Interviewer: What surface does this minibinder cover on its target, a bacterial TfoX N-terminal domain-containing protein?

The target's sequence is: MAFDEVLAERIRDQLGDVDGVTGKRMFGGITFLVHGNMAAGVMGDDLIVRLGAPAVAPALAEPGTRVFDFTGRPMRNWIVVDGARLDDEDLARWLRAGVDFAGSLPPKQHEEKGGRDRPGHRRPHRSRLHKDL

The 72-residue binder starts as: PDLENMRDGDIVVDTAENGATLRVSLRDGKYSAVIRRGGRVVLEAPDTKNKRKLFAARLQYFDYADEDYLLQ

The predicted pose of the binder on its target:
């Protein structure tokens, strides 16, 4: 099973006015990036959120949160928030935290274009000239 | 042609800003992923149908560039 598309749409709705937001679908989930830095996402039925280091311990003290650990090794600066009881006010709070942290990082360049300029190895950027489409 | 839209027989290669490389192949409905850093394999996920685990492994070892977790 992929991810909760309804939760993902709720996230898109709340991030609609945030500048520089993009979504990236991946197997088993979707992530939302702010100027190319991951801020939040949906995995299964749950929200994942990227937080600054000082915010992690307080966040994990709240009900409905847990360590992001799906590979057998906890992922630092990320938490999982139970989607089943996640009302819109709490979703907005978590998204603001993730967006604030991601927006505090240096922007990353990420361009997707219809032309063929990936010769079997994805390049991080094409700084010479990329069409803005 | 990316990880979202792979077809059987596809191979996707990507490089993160921290220099990590990701190679994912899809064969017979199963994914195999290898993540390298500095030429060293830091994660290998052979022959899995478990997309959630693959998503988490990519996120943890490729997209999130906190090097401290790669050394543990």
């Amino acid at each position: 099973m992929a991810f909760d598309e309804v939760l993902a749409e709720r996230i898109r709705d709340q991030l609609g006015d945030v500048d520089g937001v993009t979504g990236k679908r991946m197997f088993g989930g979707i992530t939302f990036l702010v100027h190319g830095n991951m801020a939040a996402g949906v995995m299964g039925d749950d929200l994942i959120v990227r937080l600054g280091a000082p915010a992690v311990a307080p966040a994990l003290a709240e009900p409905g949160t847990r360590v992001f650990d799906f590979t057998g090794r906890p992922m630092r600066n990320w938490i999982v928030v139970d989607g089943a009881r996640l009302d819109d006010e709490d979703l907005a709070r978590w998204l603001r935290a993730g967006v604030d942290f991601a927006g505090s990082l240096p922007p990353k360049q990420h361009e997707e274009k219809g032309g063929r300029d990936r010769p079997g190895h994805r390049r991080p950027h094409r700084s010479r000239l990329h069409k803005d489409l | 042609p990316d990880l979202e839209n792979m077809r059987d027989g596809d191979i996707v290669v990507d490089t993160a800003e921290n220099g990590a490389t990701l190679r994912v192949s899809l064969r017979d409905g199963k994914y195999s992923a290898v993540i390298r850093r500095g030429g060293r394999v830091v994660l290998e996920a052979p022959d899995t149908k478990n997309k959630r685990k693959l998503f988490a492994a990519r996120l943890q070892y490729f997209d999130y560039a906190d090097e401290d977790y790669l050394l543990q």

Designer: It covers a patch rich in methionine and phenylalanine, edged with basic residues. The binder's helix lays Phe55 against target Met26, Met43 and Ile48, and Leu59 against target Met38, Phe68 and Met75. All structures and binding changes here are computed, not measured.

Interviewer: Does the binder swap Tyr69→Ser strengthen, weaken or preserve binding?

Designer: Preserves it, by this prediction. Tyr69 rests against target Arg73, while the serine's placement is uncertain. The ring seems dispensable, and the starting design stays the incumbent, our best so far.

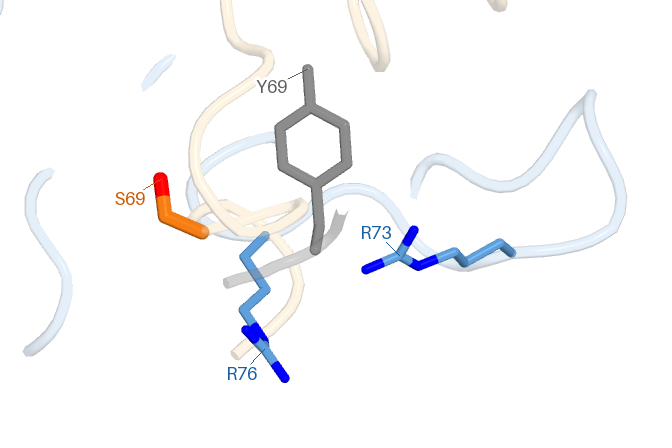
Tyr69→Ser is overlaid on the earlier pose near target Arg73 and Arg76, with the old side chain gray, the new orange and target residues blue. The close-ups each come from a single predicted structure, whose polar contacts are dashed; the text follows the consensus of the predictions, so the two can differ.

Interviewer: Does it bind better with Leu70→Tyr?

Designer: No, it's predicted to be about the same. Leu70, on the helix, grazes target Arg73, and tyrosine finds no lasting partner. Binder Glu4 trades a salt bridge with target Arg25 for a hydrogen bond to the target's Gly28 backbone.

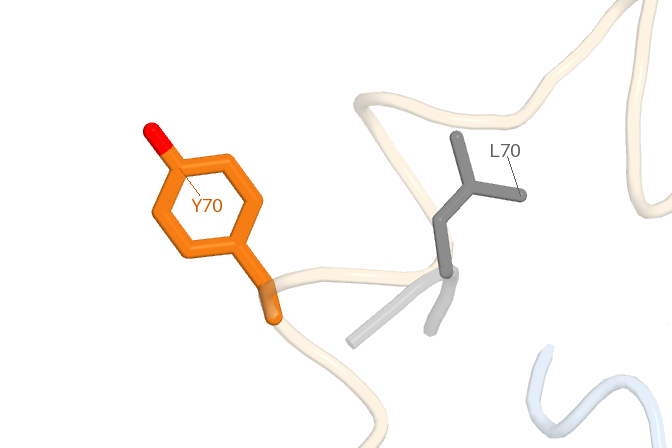
Leu70→Tyr is shown with no target residue close enough to draw.

Interviewer: How's binding affected by Asp66→Gly?

Designer: It isn't, really, in the model. Asp66, on the helix, has no steady partner, and glycine just brushes target Lys108. The pose shifts, with binder Phe62 replacing Asp63 against target Met38, so gains and losses may cancel.

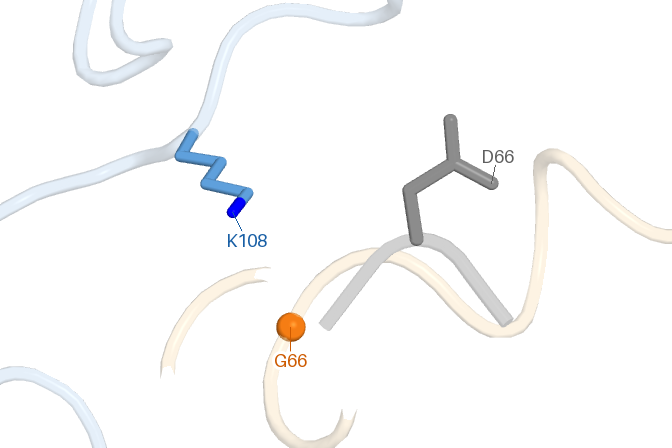
Asp66→Gly is shown near target Lys108.

Interviewer: Does Asp66→Glu enhance affinity over the incumbent?

Designer: No, predicted affinity is comparable. The longer acid forms a salt bridge with target Arg76 as the pose shifts. Exposed charge pairs often gain little over contact with water, which may apply here.

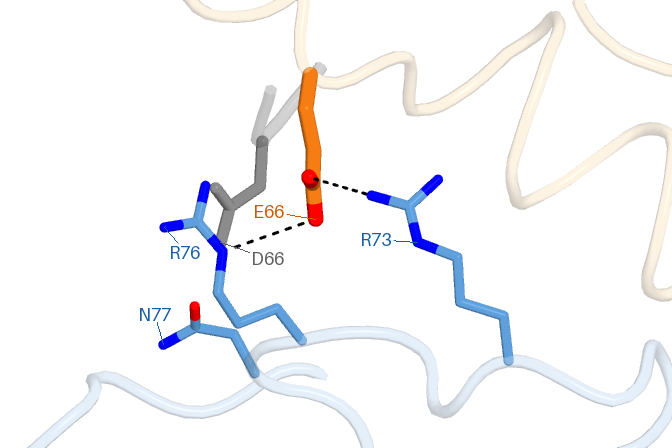
Asp66→Glu is shown with target Arg73, Arg76 and Asn77.

Interviewer: How would you characterise the impact of Asp68→Glu on the bound state?

Designer: Its modelled stability is essentially unaltered. This helix position gives up a faint touch on target Arg76, and binder Glu4 loses its bridge to target Arg25. Neither seems to contribute much.

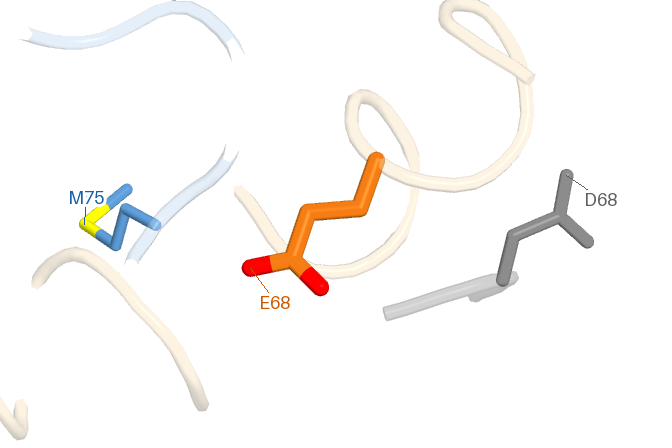
Asp68→Glu is shown near target Met75.

Interviewer: Is Leu70→Met a gain or a loss for binding, in your view?

Designer: Seemingly neither; the prediction is a wash. Both hydrophobic side chains merely skim target Arg73.

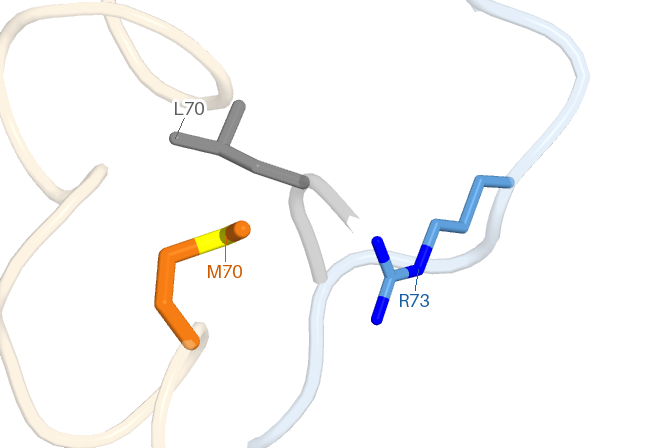
Leu70→Met is shown beside target Arg73.

Interviewer: What's your best estimate for Glu17→Asp?

Designer: Binding is preserved, by this computed estimate. Shortening this loop acid removes a glancing contact with target Lys108. The pose shifts and binder Gln60 settles against target Arg73, without evident benefit.

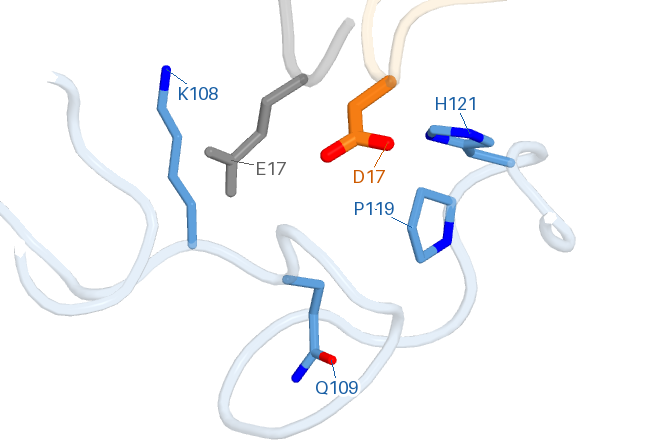
Glu17→Asp is shown with target Lys108, Gln109, Pro119 and His121.

Interviewer: Does the binder hold the target better with Leu59→Pro?

Designer: No, worse, the model says. Leu59 nestles among target Met38, Phe68 and Met75, and the proline variant can't be placed reliably. Proline lacks the backbone hydrogen a helix needs, so it probably distorts the helix as well as removing central hydrophobic packing.

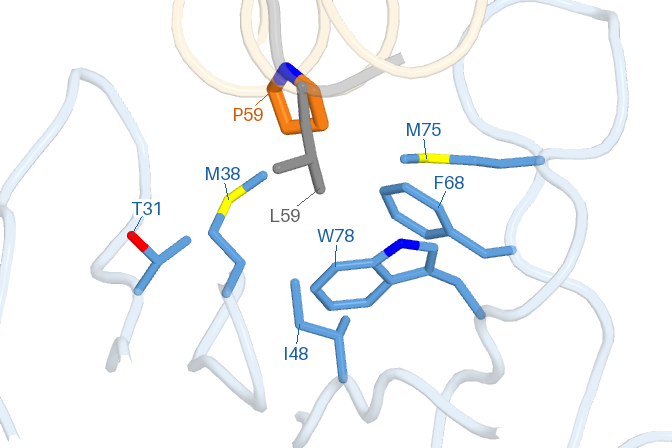
Leu59→Pro is overlaid on the earlier pose among target Met38, Phe68, Met75 and Trp78.

Interviewer: How's binding affected by Arg52→Asn?

Designer: Hardly at all, as predicted. Asparagine keeps this helix position against target Met43 and Phe70, though the pose shifts and binder Phe55 leaves target Thr31. The positive charge appears unnecessary here.

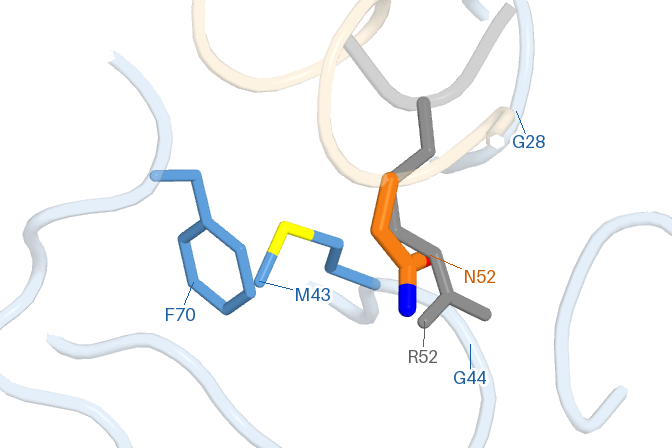
Arg52→Asn is shown with target Gly28, Met43, Gly44 and Phe70.

Interviewer: Does the Leu70→Asp variant show enhanced affinity?

Designer: No, computed affinity is comparable. The light touch on target Arg73 disappears, and binder Gln60 leans on that arginine. Tolerating an acid in place of leucine suggests position 70 is peripheral in this pose.

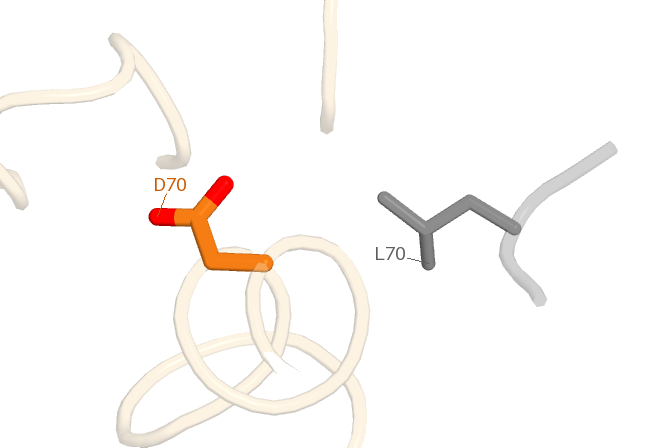
Leu70→Asp is shown with no target residue within drawing range.

Interviewer: What does Val13→Ile do to the bound state?

Designer: It's predicted to be about as stable. Val13, on the first strand, has no consistent target contact, and the isoleucine's pose is uncertain, so there's little to interpret.

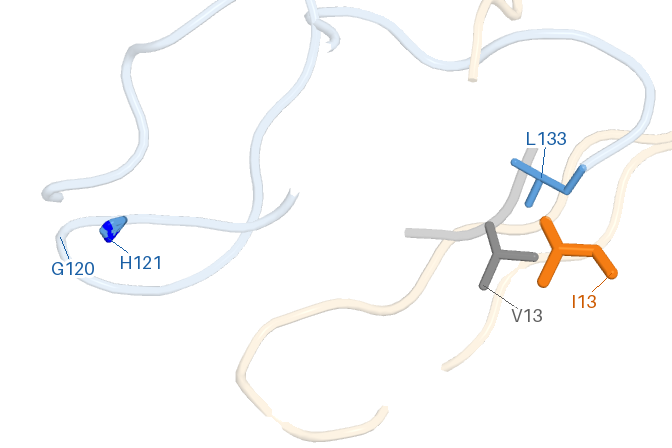
Val13→Ile is shown with target Gly120, His121 and Leu133.

Interviewer: Is Ala57→Gly a gain or a loss?

Designer: Seemingly a loss, going by the prediction. Ala57 only grazes target Thr71, and the variant has no dependable pose, so contacts don't explain it. Glycine's flexibility may loosen the helix that presents the binding side chains.

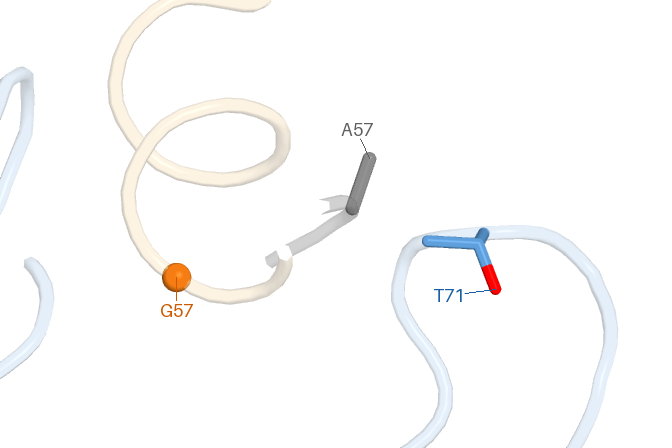
Ala57→Gly is overlaid on the earlier pose beside target Thr71.

Interviewer: Would you expect Phe62→Glu to strengthen, weaken or preserve binding?

Designer: Strengthen it greatly, by this prediction. Phe62, on the helix, has no stable partner, whereas glutamate lies against target Met38 and forms a salt bridge with target Lys108. The pose shifts: binder Asp63 now pairs with target Arg50 and hydrogen-bonds to target Asn77, and binder Leu43 meets target Thr71.

Some contacts go, including binder Ala56 with target Phe70 and binder Leu59 with target Met75. Matching acids to the patch's basic edge plausibly outweighs that. This variant becomes the incumbent.

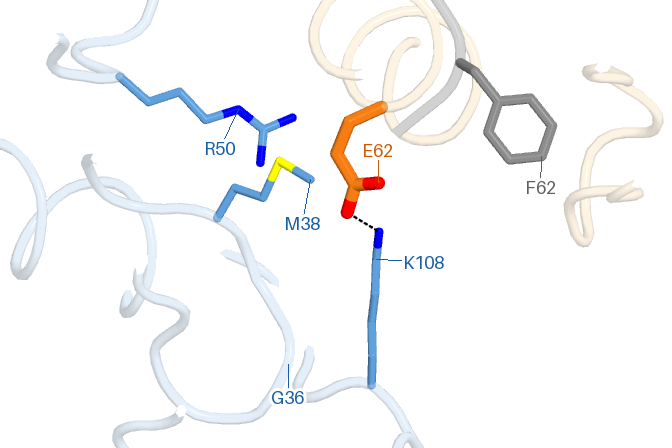
Phe62→Glu is shown with target Gly36, Met38, Arg50 and Lys108.

Interviewer: With Glu62 carried forward, does Val42→Tyr make it bind better?

Designer: No, predicted binding is worse. Valine, on the fourth strand, lightly touches target Arg73, while tyrosine holds no contact. Binder Leu43 moves from target Thr71 to Phe70, and binder Arg52 loses that phenylalanine. The bulky ring may unsettle neighbouring packing.

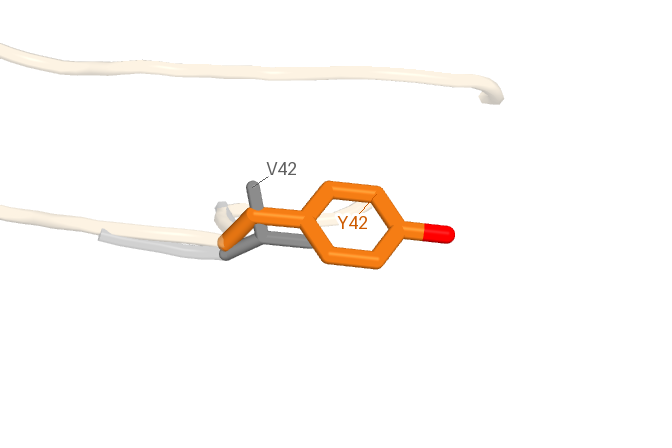
Val42→Tyr is shown with no target residue near enough to include.

Interviewer: How's binding affected by Arg52→Leu?

Designer: Negatively, in the model. Leucine keeps target Phe70 but loses target Met43. Arginine and asparagine each reach both, so spanning the pair may matter more than hydrophobicity, although the asparagine round used the earlier incumbent.

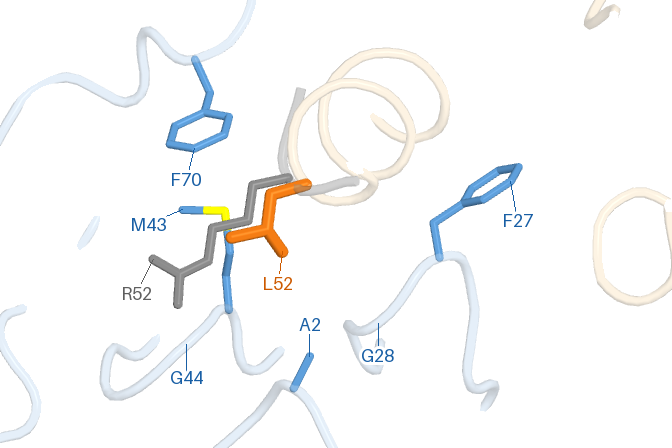
Arg52→Leu is shown with target Phe27, Met43 and Phe70.

Interviewer: Does Tyr31→Asn enhance affinity over the incumbent?

Designer: No, expected affinity is comparable. This third-strand position loses its packing against target Phe27, as does binder Leu3. Binder Met6 and Val24 take up contact with that ring, which may compensate.

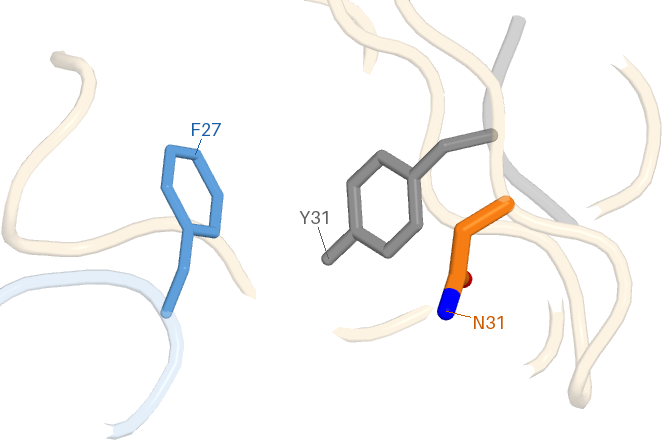
Tyr31→Asn is shown beside target Phe27.

Interviewer: How would you characterise the impact of Ala45→Ile?

Designer: The bound state is predicted to be stabilised. Alanine, on the fourth strand, has no regular contact, but isoleucine reaches target Thr71. Its branched hydrophobic side chain suits a strand and probably complements the threonine's methyl group. Binder Met6 and Val24 also meet target Phe27, and binder Ala56 regains target Phe70, while binder Gln60 leaves target Met75. Ile45 joins Glu62 in the incumbent.

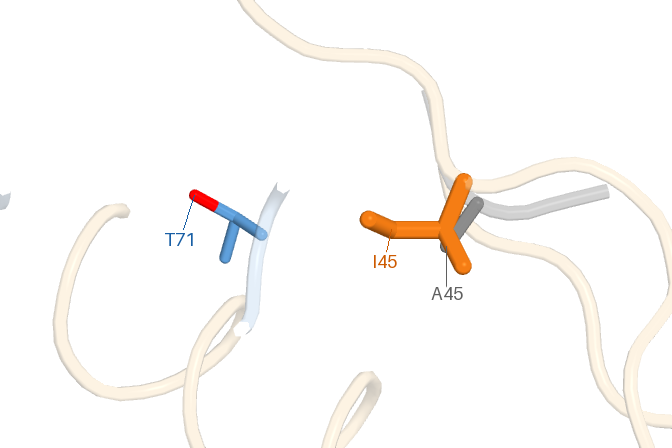
Ala45→Ile is shown beside target Thr71.

Interviewer: Would you call Leu43→Pro a gain or a loss?

Designer: A predicted loss. Leucine lies against target Thr71, whereas proline meets target Phe70. The backbone hydrogen bond from binder Val42 to target Arg73 also disappears, suggesting that proline bends the fourth strand out of position.

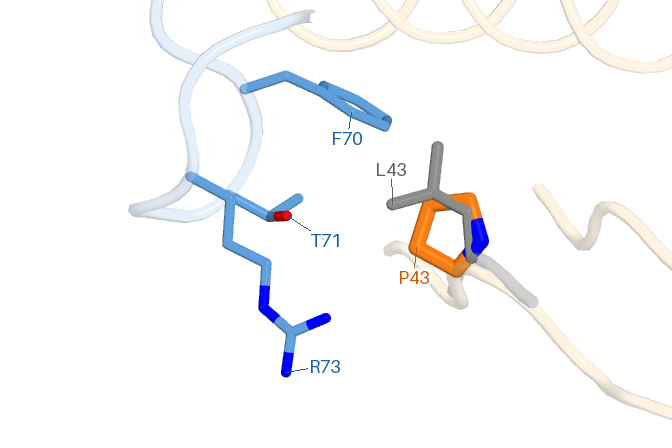
Leu43→Pro is shown with target Phe70, Thr71 and Arg73.

Interviewer: On this incumbent, does Leu70→Met strengthen, weaken or preserve binding?

Designer: Preserves it, by the model's estimate. Leu70 now rests on target Phe101, and methionine does the same. Either hydrophobic side chain seems adequate, so leucine stays.

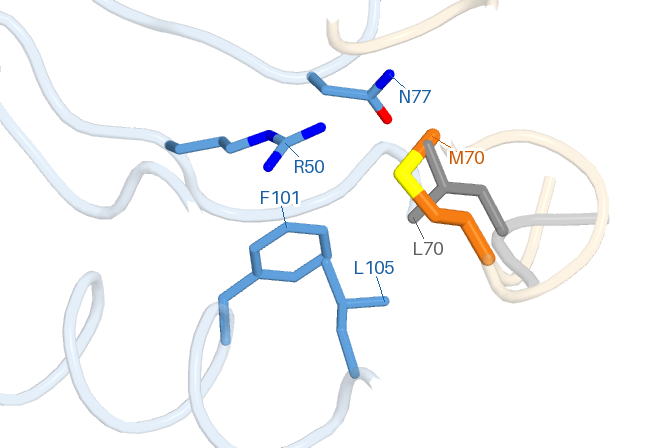
Leu70→Met is shown with target Arg50, Asn77, Phe101 and Leu105.

Interviewer: Which design comes out best overall?

Designer: The one carrying Phe62→Glu and Ala45→Ile. It's predicted to bind far better than the start, with a confidently modelled interface.

Its sequence is: PDLENMRDGDIVVDTAENGATLRVSLRDGKYSAVIRRGGRVVLEIPDTKNKRKLFAARLQYEDYADEDYLLQ

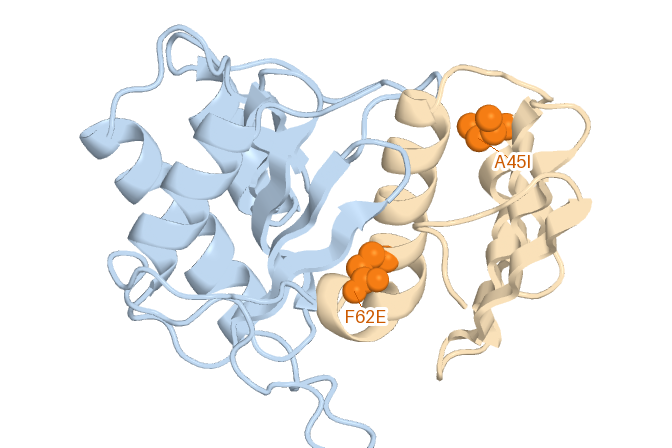
The whole final complex shows the target in pale blue and the binder in pale orange, with binder Ile45 and Glu62 as orange spheres.

Interviewer: So what does this target want from a binder?

Designer: The predictions favor an intact helix with a hydrophobic centre. Binder Phe55, never swapped here, covers target Met26, Met43 and Ile48, while binder Leu59 meets target Met38, Phe68 and Trp78. Binder position 52 seems to need a side chain touching both target Met43 and Phe70.

Beside that centre, they favor acids facing target Arg50 and Lys108. Binder Glu62 has the direct evidence, with Asp63 and Asp66 adding salt bridges in the final model. On the binder's fourth strand, they favor branched hydrophobic residues, Leu43 and Ile45, against target Thr71. Several binder residues share target Phe27, apparently leaving some freedom there, and binder position 70 accepts leucine or methionine against target Phe101.

The binder swaps they advise against are proline at 43 or 59, glycine at 57, tyrosine at 42 and leucine at 52.